Mutating a nanobody against a Cro/Cl family transcriptional regulator

The target was a Cro/Cl family transcriptional regulator from Enterobacterales.

Target sequence: MKPVIKTKITGLATKSEIARRIGVKPQAVHQWMLKHIPPYQVIPFCAALEWSVTPHQVDPVLYPNPNDGLPAELHGSSAAA

Starting nanobody, numbered sequentially along the chain: QVQLQESGGGLVQAGGSLRLSCAVSGSDFSISTSDWYRQAPGKQRELVASLTSRGITAYADSVKGRFTITRDNAKNTVYLQMNSLKPEDTAVYYCHAAIRYLASPGRLYHYWGQGTQVTVSS

Computed backbone of the complex, before any changes:
């Protein structure tokens, strides 16, 4: 996970609170942020942050387009290309 | 519904400065988070700067100390002040905002601007 997105995420919620919402140990979230979040955890992670970050922001390789993995009802303008 | 419009791009010599603006227009909304992304030809889109609703800023290492994100809530406008510009900063810059509507306060809607070109000549 890139440093800039880690700083954004820690400005939104604590690692302990994210872990509680997903149902994992806080150390797991800590390790994900040091290295990378497992692919199957990206959606639960974004949902735990109430979609204040998107799957594209968390893992742009797995979710290469800006709205990839984001619930369709939360898509705004179509100006992103 | 809101719309995002970027402005302030252009051609500048290395060492120069530009200020980008992202005007958010619409009714009965607030800006929760706001970001600036950039995409150079042949590269993936990258997060350059982020500003949360609580005032927490984050910057890519490549721009720290040179770029500053701010927001004027009275004007619903997000700014990116870019100083000490380098040729490698050449890209299309995109504004992104997570929007909360008064009618739907539990939801964050994600909007992207159309982009503004920044070209830094050596």
């Amino acid at each position: 996970m890139k440093p800039v997105i880690k700083t954004k995420i820690t400005g939104l919620a604590t690692k302990s609170e994210i872990a509680r919402r997903i149902g994992v140990k806080p150390q797991a979230v800590h390790q994900w942020m040091l290295k990378h979040i497992p692919p199957y955890q990206v959606i639960p992670f974004c949902a735990a942050l109430e979609w204040s970050v998107t799957p594209h922001q968390v893992d742009p390789v797995l979710y290469p387009n800006p709205n990839d993995g984001l619930p369709a009802e939360l898509h705004g303008s179509s100006a992103a290309a | 519904q809101v719309q995002l419009q970027e402005s302030g791009g252009g051609l500048v010599q290395a060492g120069g400065s530009l200020r980008l603006s992202c005007a958010v227009s619409g009714s009965d909304f607030s800006i929760s988070t706001s970001d600036w992304y950039r995409q150079a030809p042949g590269k993936q889109r990258e997060l350059v700067a982020s500003l949360t609703s609580r005032g927490i800023t984050a910057y890519a290492d490549s721009v720290k100390g040179r770029f500053t994100i701010t927001r004027d809530n009275a004007k619903n406008t997000v700014y990116l002040q870019m100083n000490s510009l380098k040729p490698e900063d050449t890209a299309v810059y995109y504004c992104h905002a997570a929007i909360r509507y008064l009618a739907s306060p539990g939801r964050l809607y994600h909007y992207w601007g159309q982009g503004t070109q920044v070209t830094v000549s050596s």

Every structure and every verdict on binding came from a prediction of the interface, not from a measurement.

1. Y111F, in CDR3, left computed binding about level with the starting nanobody, which remained the parent. The tyrosine had rested against target G76 and S77, and phenylalanine kept only the G76 contact. The hydroxyl and the contact with S77 therefore seemed to contribute little.

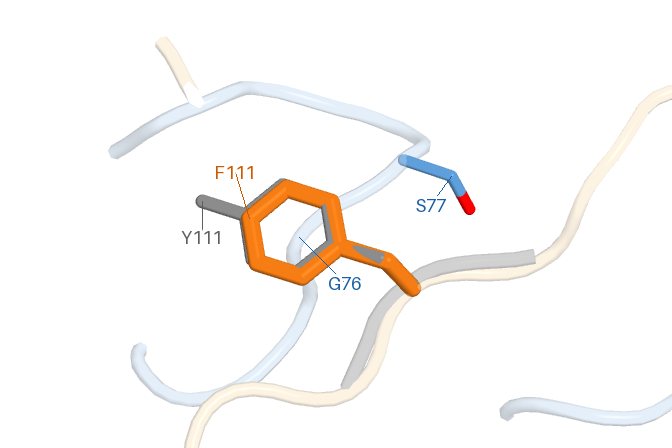
Y111F beside target G76 and S77, with the old side chain in gray, the new one in orange and target residues in blue. Only one of the repeated predictions is pictured each time, with dashes for its possible hydrogen bonds; the discussion ignores those that don't recur across predictions.

2. S50E, in CDR2, made predicted binding much weaker and was dropped. Serine had lain against target K8, and glutamate kept that contact while adding a salt bridge. Binder T33 also reached K8, but binder T52 lost target L12. Since K8 already paired with binder D35, another carboxylate may have brought more crowding and desolvation cost than it could repay.

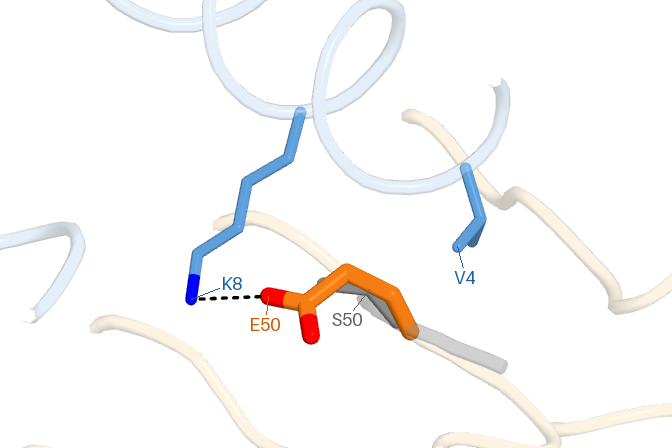
S50E with target V4 and K8.

3. I56T, in CDR2, was favored by the calculation and became the parent. Threonine sat against target G11 as isoleucine had, and binder T52 gained a contact with target K8. Glycine leaves its backbone exposed, so a smaller, more polar neighbor may have suited this spot and let CDR2 settle against the helix.

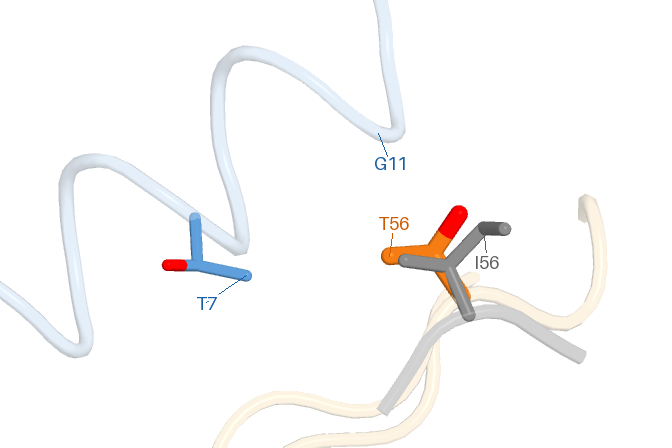
I56T near target T7 and G11.

4. With H110V, in CDR3, computed binding fell sharply, and the parent was kept. Histidine had hydrogen-bonded to the backbone of target W51 and leaned on target L70. Valine did neither, although the main-chain hydrogen bonds to target L74 and G76 survived. Binder L108 lost target S52 and binder Y109 lost target E73, while binder R100 gained a salt bridge to target E50. Backbone pairing alone apparently could not replace the fit of the imidazole ring.

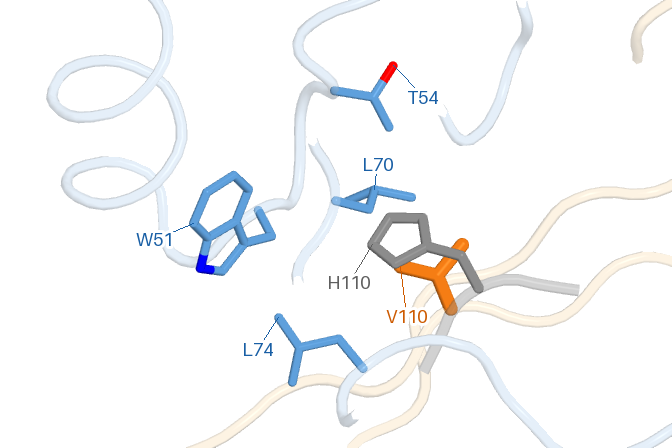
H110V among target W51, T54, L70 and L74.

5. L108R, in CDR3, made no real difference to predicted binding and was not carried forward. Leucine had touched target S52, whereas arginine lay against target E50 and W51 and formed a salt bridge with E50. The new ion pair may simply have balanced the lost contact and the cost of ordering a long, charged side chain.

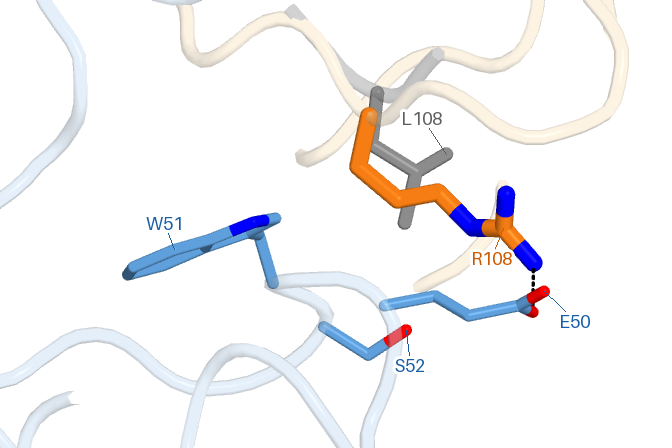
L108R with target E50, W51 and S52.

6. The calculation strongly disfavored A58D, in CDR2, and the mutant was set aside. Aspartate kept alanine's contacts with target V4 and T7 and added a hydrogen bond to T7, while binder T33 reached target K8. However, binder Y37 lost its hydrogen bond to target Q57, and binder T52 and T56 came away from target L12 and G11, respectively. A larger, charged group this close to the helix probably displaced its neighbors.

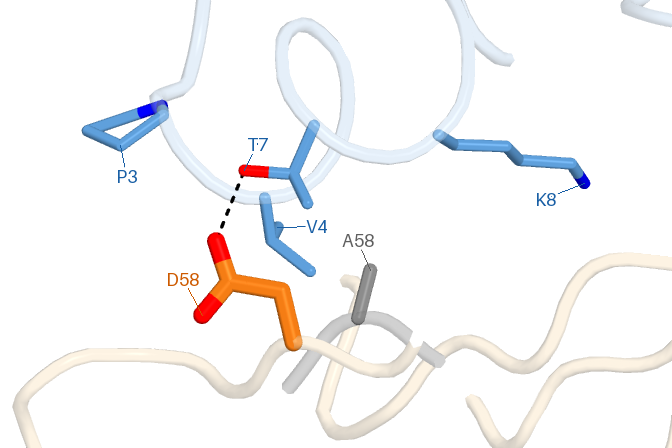
A58D beside target P3, V4, T7 and K8.

7. Computed binding went up with R107P, in CDR3, which joined I56T in the parent. Proline gave up arginine's salt bridge to target E73 but stayed against target L74. Farther along the binder, H110 and W112 gained backbone hydrogen bonds with target S77, and W112 also met target S78. Proline restricts the backbone and may have held CDR3 in a shape that paired better with this stretch of the target.

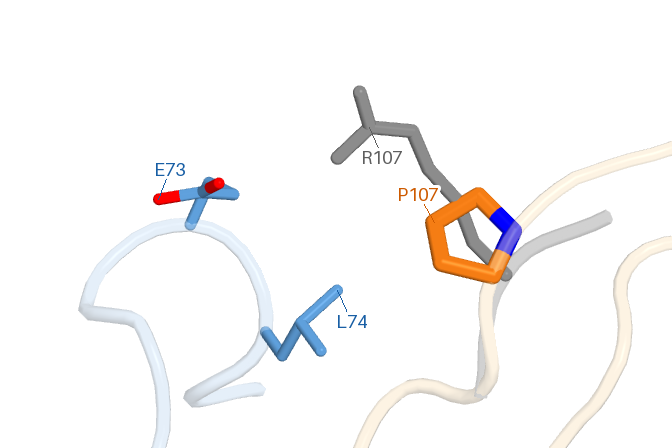
R107P next to target E73 and L74.

8. S104D, in CDR3, was neutral in the calculation, so the parent stood. Neither serine nor aspartate made a lasting contact with the target. The position probably faced solvent, where an added charge would matter little.

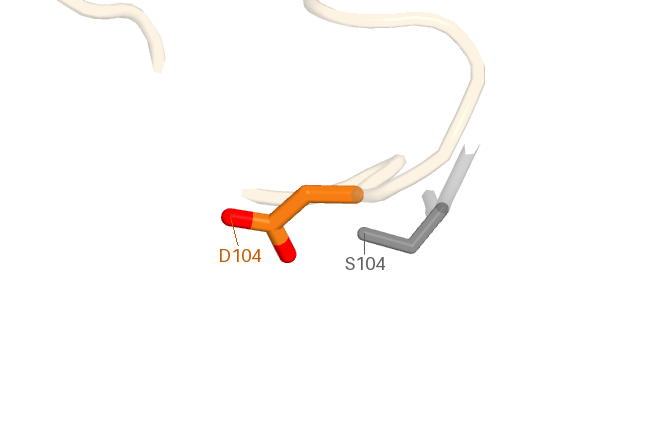
S104D, with no target residue near enough to be drawn.

9. S50E, now made on the I56T/R107P parent, again sent computed binding far down and was discarded. Glutamate kept serine's contact with target K8 and formed a salt bridge to it. This time binder D35 lost both its own bridge to K8 and its hydrogen bond to target Q57, and binder A58 lost K8 as well. A new main-chain hydrogen bond between binder L108 and target E50 did not compensate. The losses differed between the two parents, but both suggested that glutamate disturbed the existing fit around K8.

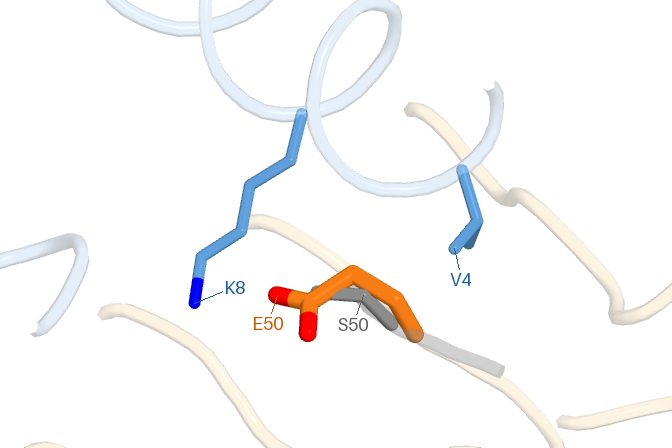
S50E in the I56T/R107P background, with target V4 and K8.

10. Predicted binding was much weaker for A58V, which was not kept. Alanine in this parent touched target V4, T7 and K8, while valine reached only V4 and T7. Binder T52 lost target L12, binder T56 lost target G11, and binder H110 lost its main-chain hydrogen bond with target S77. Because valine is uncharged, the result pointed to size as the problem it shared with aspartate.

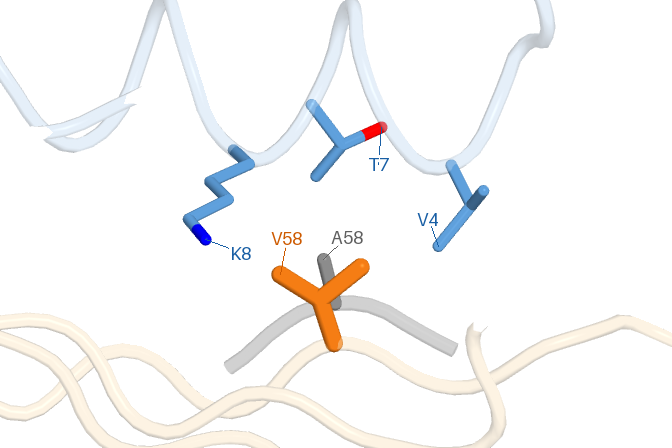
A58V against target V4, T7 and K8.

11. Y109S, in CDR3, lowered computed binding, and the parent kept its tyrosine. The ring had covered target E73 and L74, whereas serine only grazed L74. Binder R54 lost a hydrogen bond to the backbone of target L12, and binder W112 lost target S78. Binder P107 gained a contact with target W51 and binder L108 a main-chain bond with target E50, but these apparently did not replace the broad aromatic surface.

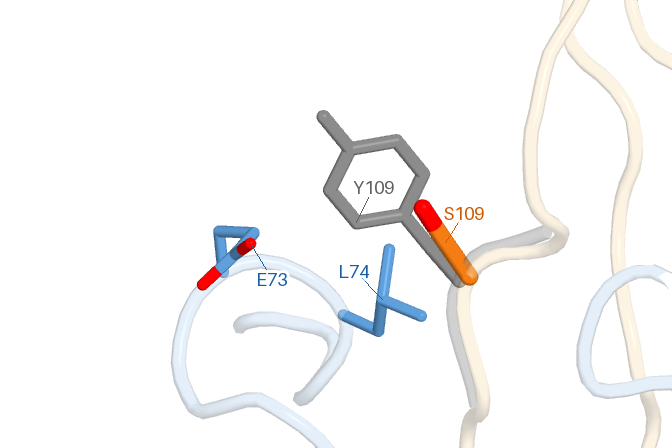
Y109S alongside target E73 and L74.

12. Y59T, in CDR2, was neither favored nor disfavored by the calculation and was not adopted. Tyrosine had only brushed target V4, and threonine did the same. Unlike the ring at binder position 109, this one seemed to add little to the interface.

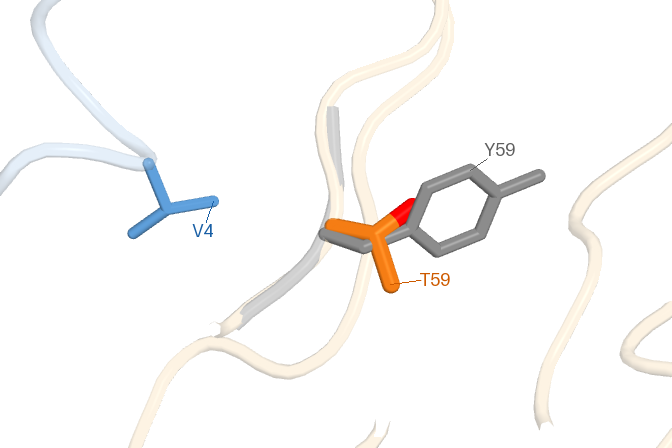
Y59T near target V4.

13. Y111R brought a large drop in computed binding and was rejected. Tyrosine had lain against target G76, but arginine made only glancing contact with target L74, H75 and G76. The adjacent binder H110 lost its main-chain hydrogen bonds with target G76 and S77, and binder A58 lost target K8. Given that phenylalanine had been tolerated, an aromatic ring here probably helped hold the two backbones together.

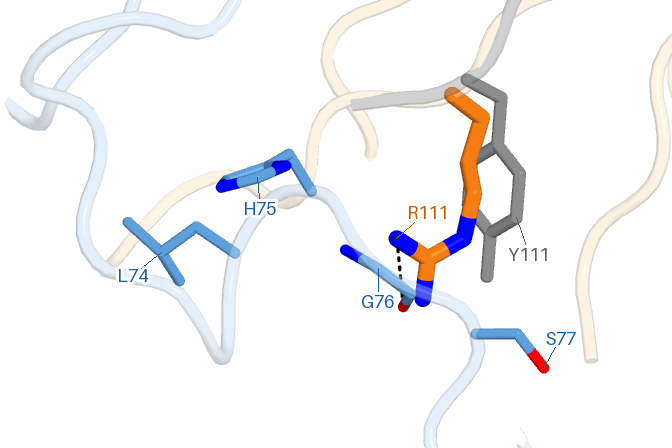
Y111R with target L74, H75, G76 and S77.

14. T52L, in CDR2, weakened predicted binding, leaving the parent unchanged. Threonine had touched target L12, and leucine spread across target K8, G11 and L12. Binder R45 also met target P66. Within CDR2, however, R54 lost its hydrogen bond to the target L12 backbone, T56 lost target G11, and A58 lost target K8. The bulkier side chain appeared to gain its contacts at the expense of the rest of the loop.

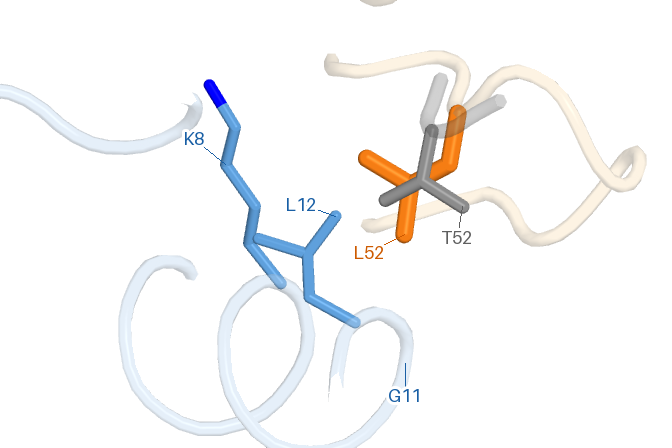
T52L beside target K8, G11 and L12.

15. Computed binding hardly moved with Y59K, and the mutation was not retained. Lysine, like tyrosine, only skimmed target V4, and binder W112 lost target S78 at no evident cost. Together with Y59T, this suggested that position 59 tolerated quite different side chains.

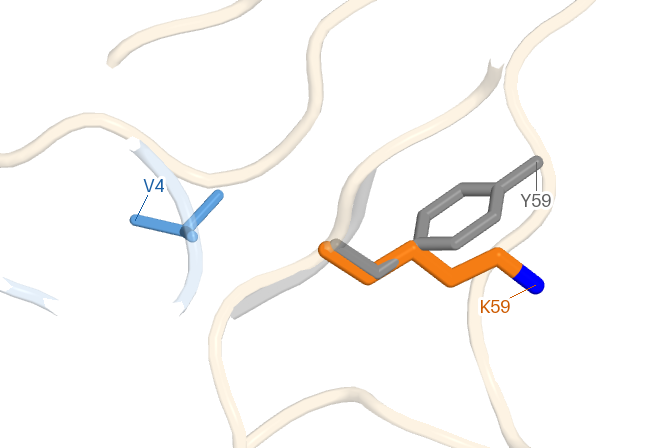
Y59K near target V4.

16. D35T, in CDR1, was heavily disfavored by the calculation and went no further. Aspartate had formed a salt bridge with target K8 and a hydrogen bond with target Q57. The mutant could not be placed reliably on the target, so its contacts could not be interpreted. Neutral threonine cannot supply the ion pair, and its loss was a plausible cause.

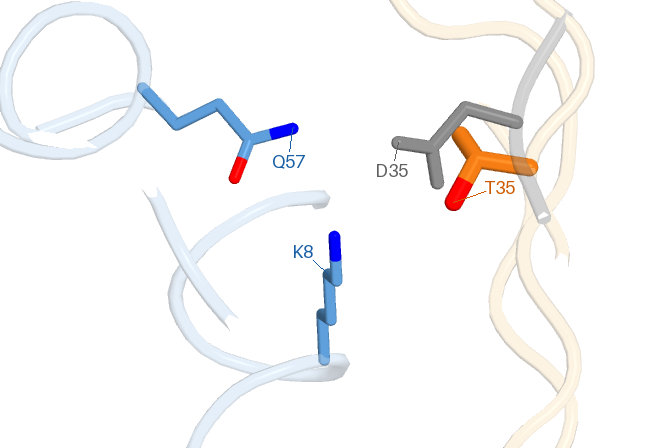
D35T with target K8 and Q57.

17. H110N gave much weaker predicted binding, so histidine stayed. Asparagine preserved the hydrogen bond to the target W51 backbone, the contact with target L70 and the main-chain bonds with target L74 and G76, losing only the one with S77. Binder T52 even gained a hydrogen bond and contact with target G11, and binder L108 a main-chain bond with target E50. The contacts did not explain so large a drop, though both replacements at 110 suggested that the histidine ring itself mattered.

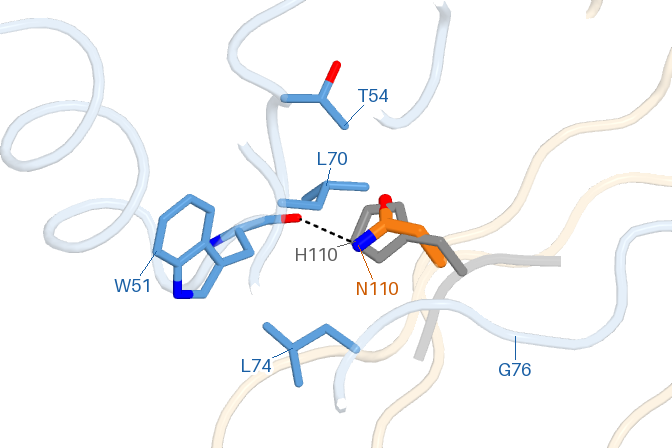
H110N among target W51, T54, L70, L74 and G76.

18. For A58F, computed binding went down steeply, and alanine was retained. Phenylalanine touched target V4 and T7 but no longer K8. Binder T56 lost target G11, binder H110 its main-chain bond with target S77, and binder W112 its contact with target S78. Gains between binder L108 and target E50, and between H110 and target T54, did not offset this. Aspartate, valine and phenylalanine had each separated T56 from G11, consistent with room for little more than a methyl group at 58.

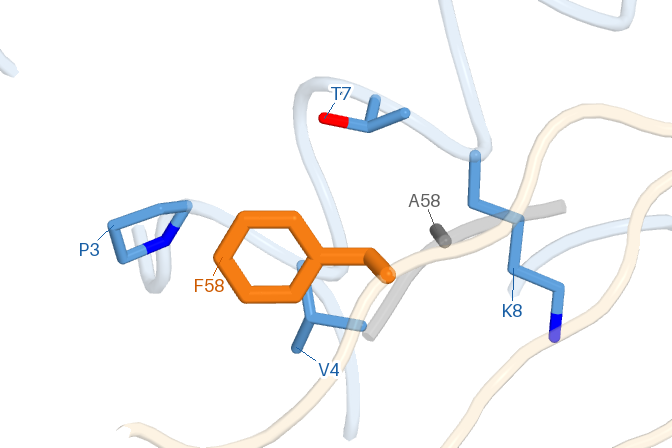
A58F beside target P3, V4, T7 and K8.

19. S32Y, in CDR1, strengthened predicted binding and was taken into the parent. Serine had made no persistent target contact, while tyrosine hydrogen-bonded to the backbone of target L12, and the nanobody shifted on the target. Binder Q44 gained a hydrogen bond to the target P64 backbone, and binder T52 settled against target G11 and bonded to its backbone. In exchange, binder D35 and R54 lost their hydrogen bonds to target Q57 and L12, respectively, and binder P107 left target L74. Tyrosine's longer reach probably helped, but its own bond could not be separated from the wider rearrangement.

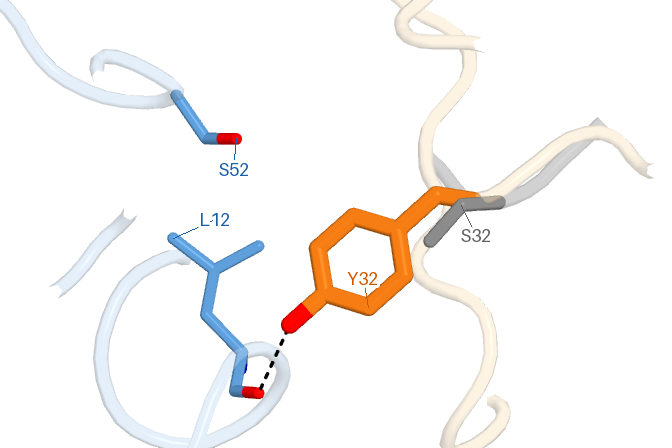
S32Y with target L12 and S52, the old binder superimposed on the new pose.

The best design overall was S32Y/I56T/R107P. Its predicted binding was much stronger than that of the starting nanobody, and its interface was modelled with confidence.

Final sequence: QVQLQESGGGLVQAGGSLRLSCAVSGSDFSIYTSDWYRQAPGKQRELVASLTSRGTTAYADSVKGRFTITRDNAKNTVYLQMNSLKPEDTAVYYCHAAIRYLASPGPLYHYWGQGTQVTVSS

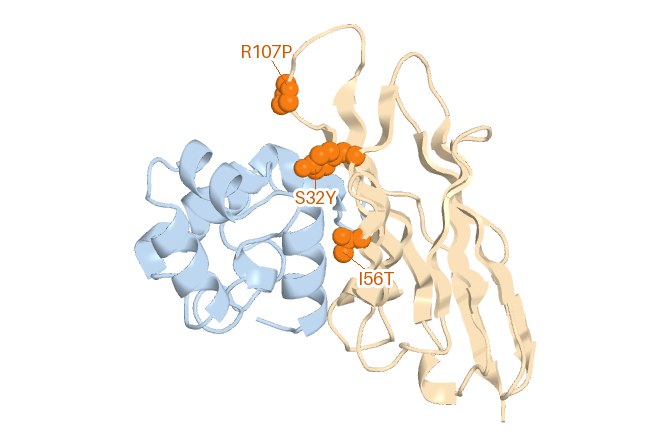
The whole final complex, with the target in pale blue, the binder in pale orange and the side chains that differ from the start as orange spheres.

The predictions favored a binder that fitted closely along target residues V4 to L12. Aspartate at binder position 35 paired with target K8, and small side chains lined the helix: serine at 50, threonine at 52 and 56, and alanine at 58. Tyrosine at 32 was long enough to reach the target L12 backbone. In the final model, the binder's framework added L47 against target V4 and I5, Y37 bonded to target Q57, and Q44 at target P64 and P66, though none of these framework positions was mutated.

In CDR3, the calculation preferred proline at 107, tyrosine at 109, histidine at 110 and an aromatic ring at 111. These preferences were established before the pose shifted. In the final model, binder R100, L108 and H110 gathered around target E50, and positions 107, 109 and 111 were no longer among the main contacts, so their roles there were less certain. Binder positions 59, 104 and 108 accepted the substitutions tried without gain.

The predictions argued against added bulk at binder positions 52 and 58, glutamate at 50, removal of the charge at 35, and loss of the rings at 109 to 111. A new salt bridge or hydrogen bond was not enough to raise computed binding, and several mutants that gained one lost neighboring contacts and fared much worse in the calculation.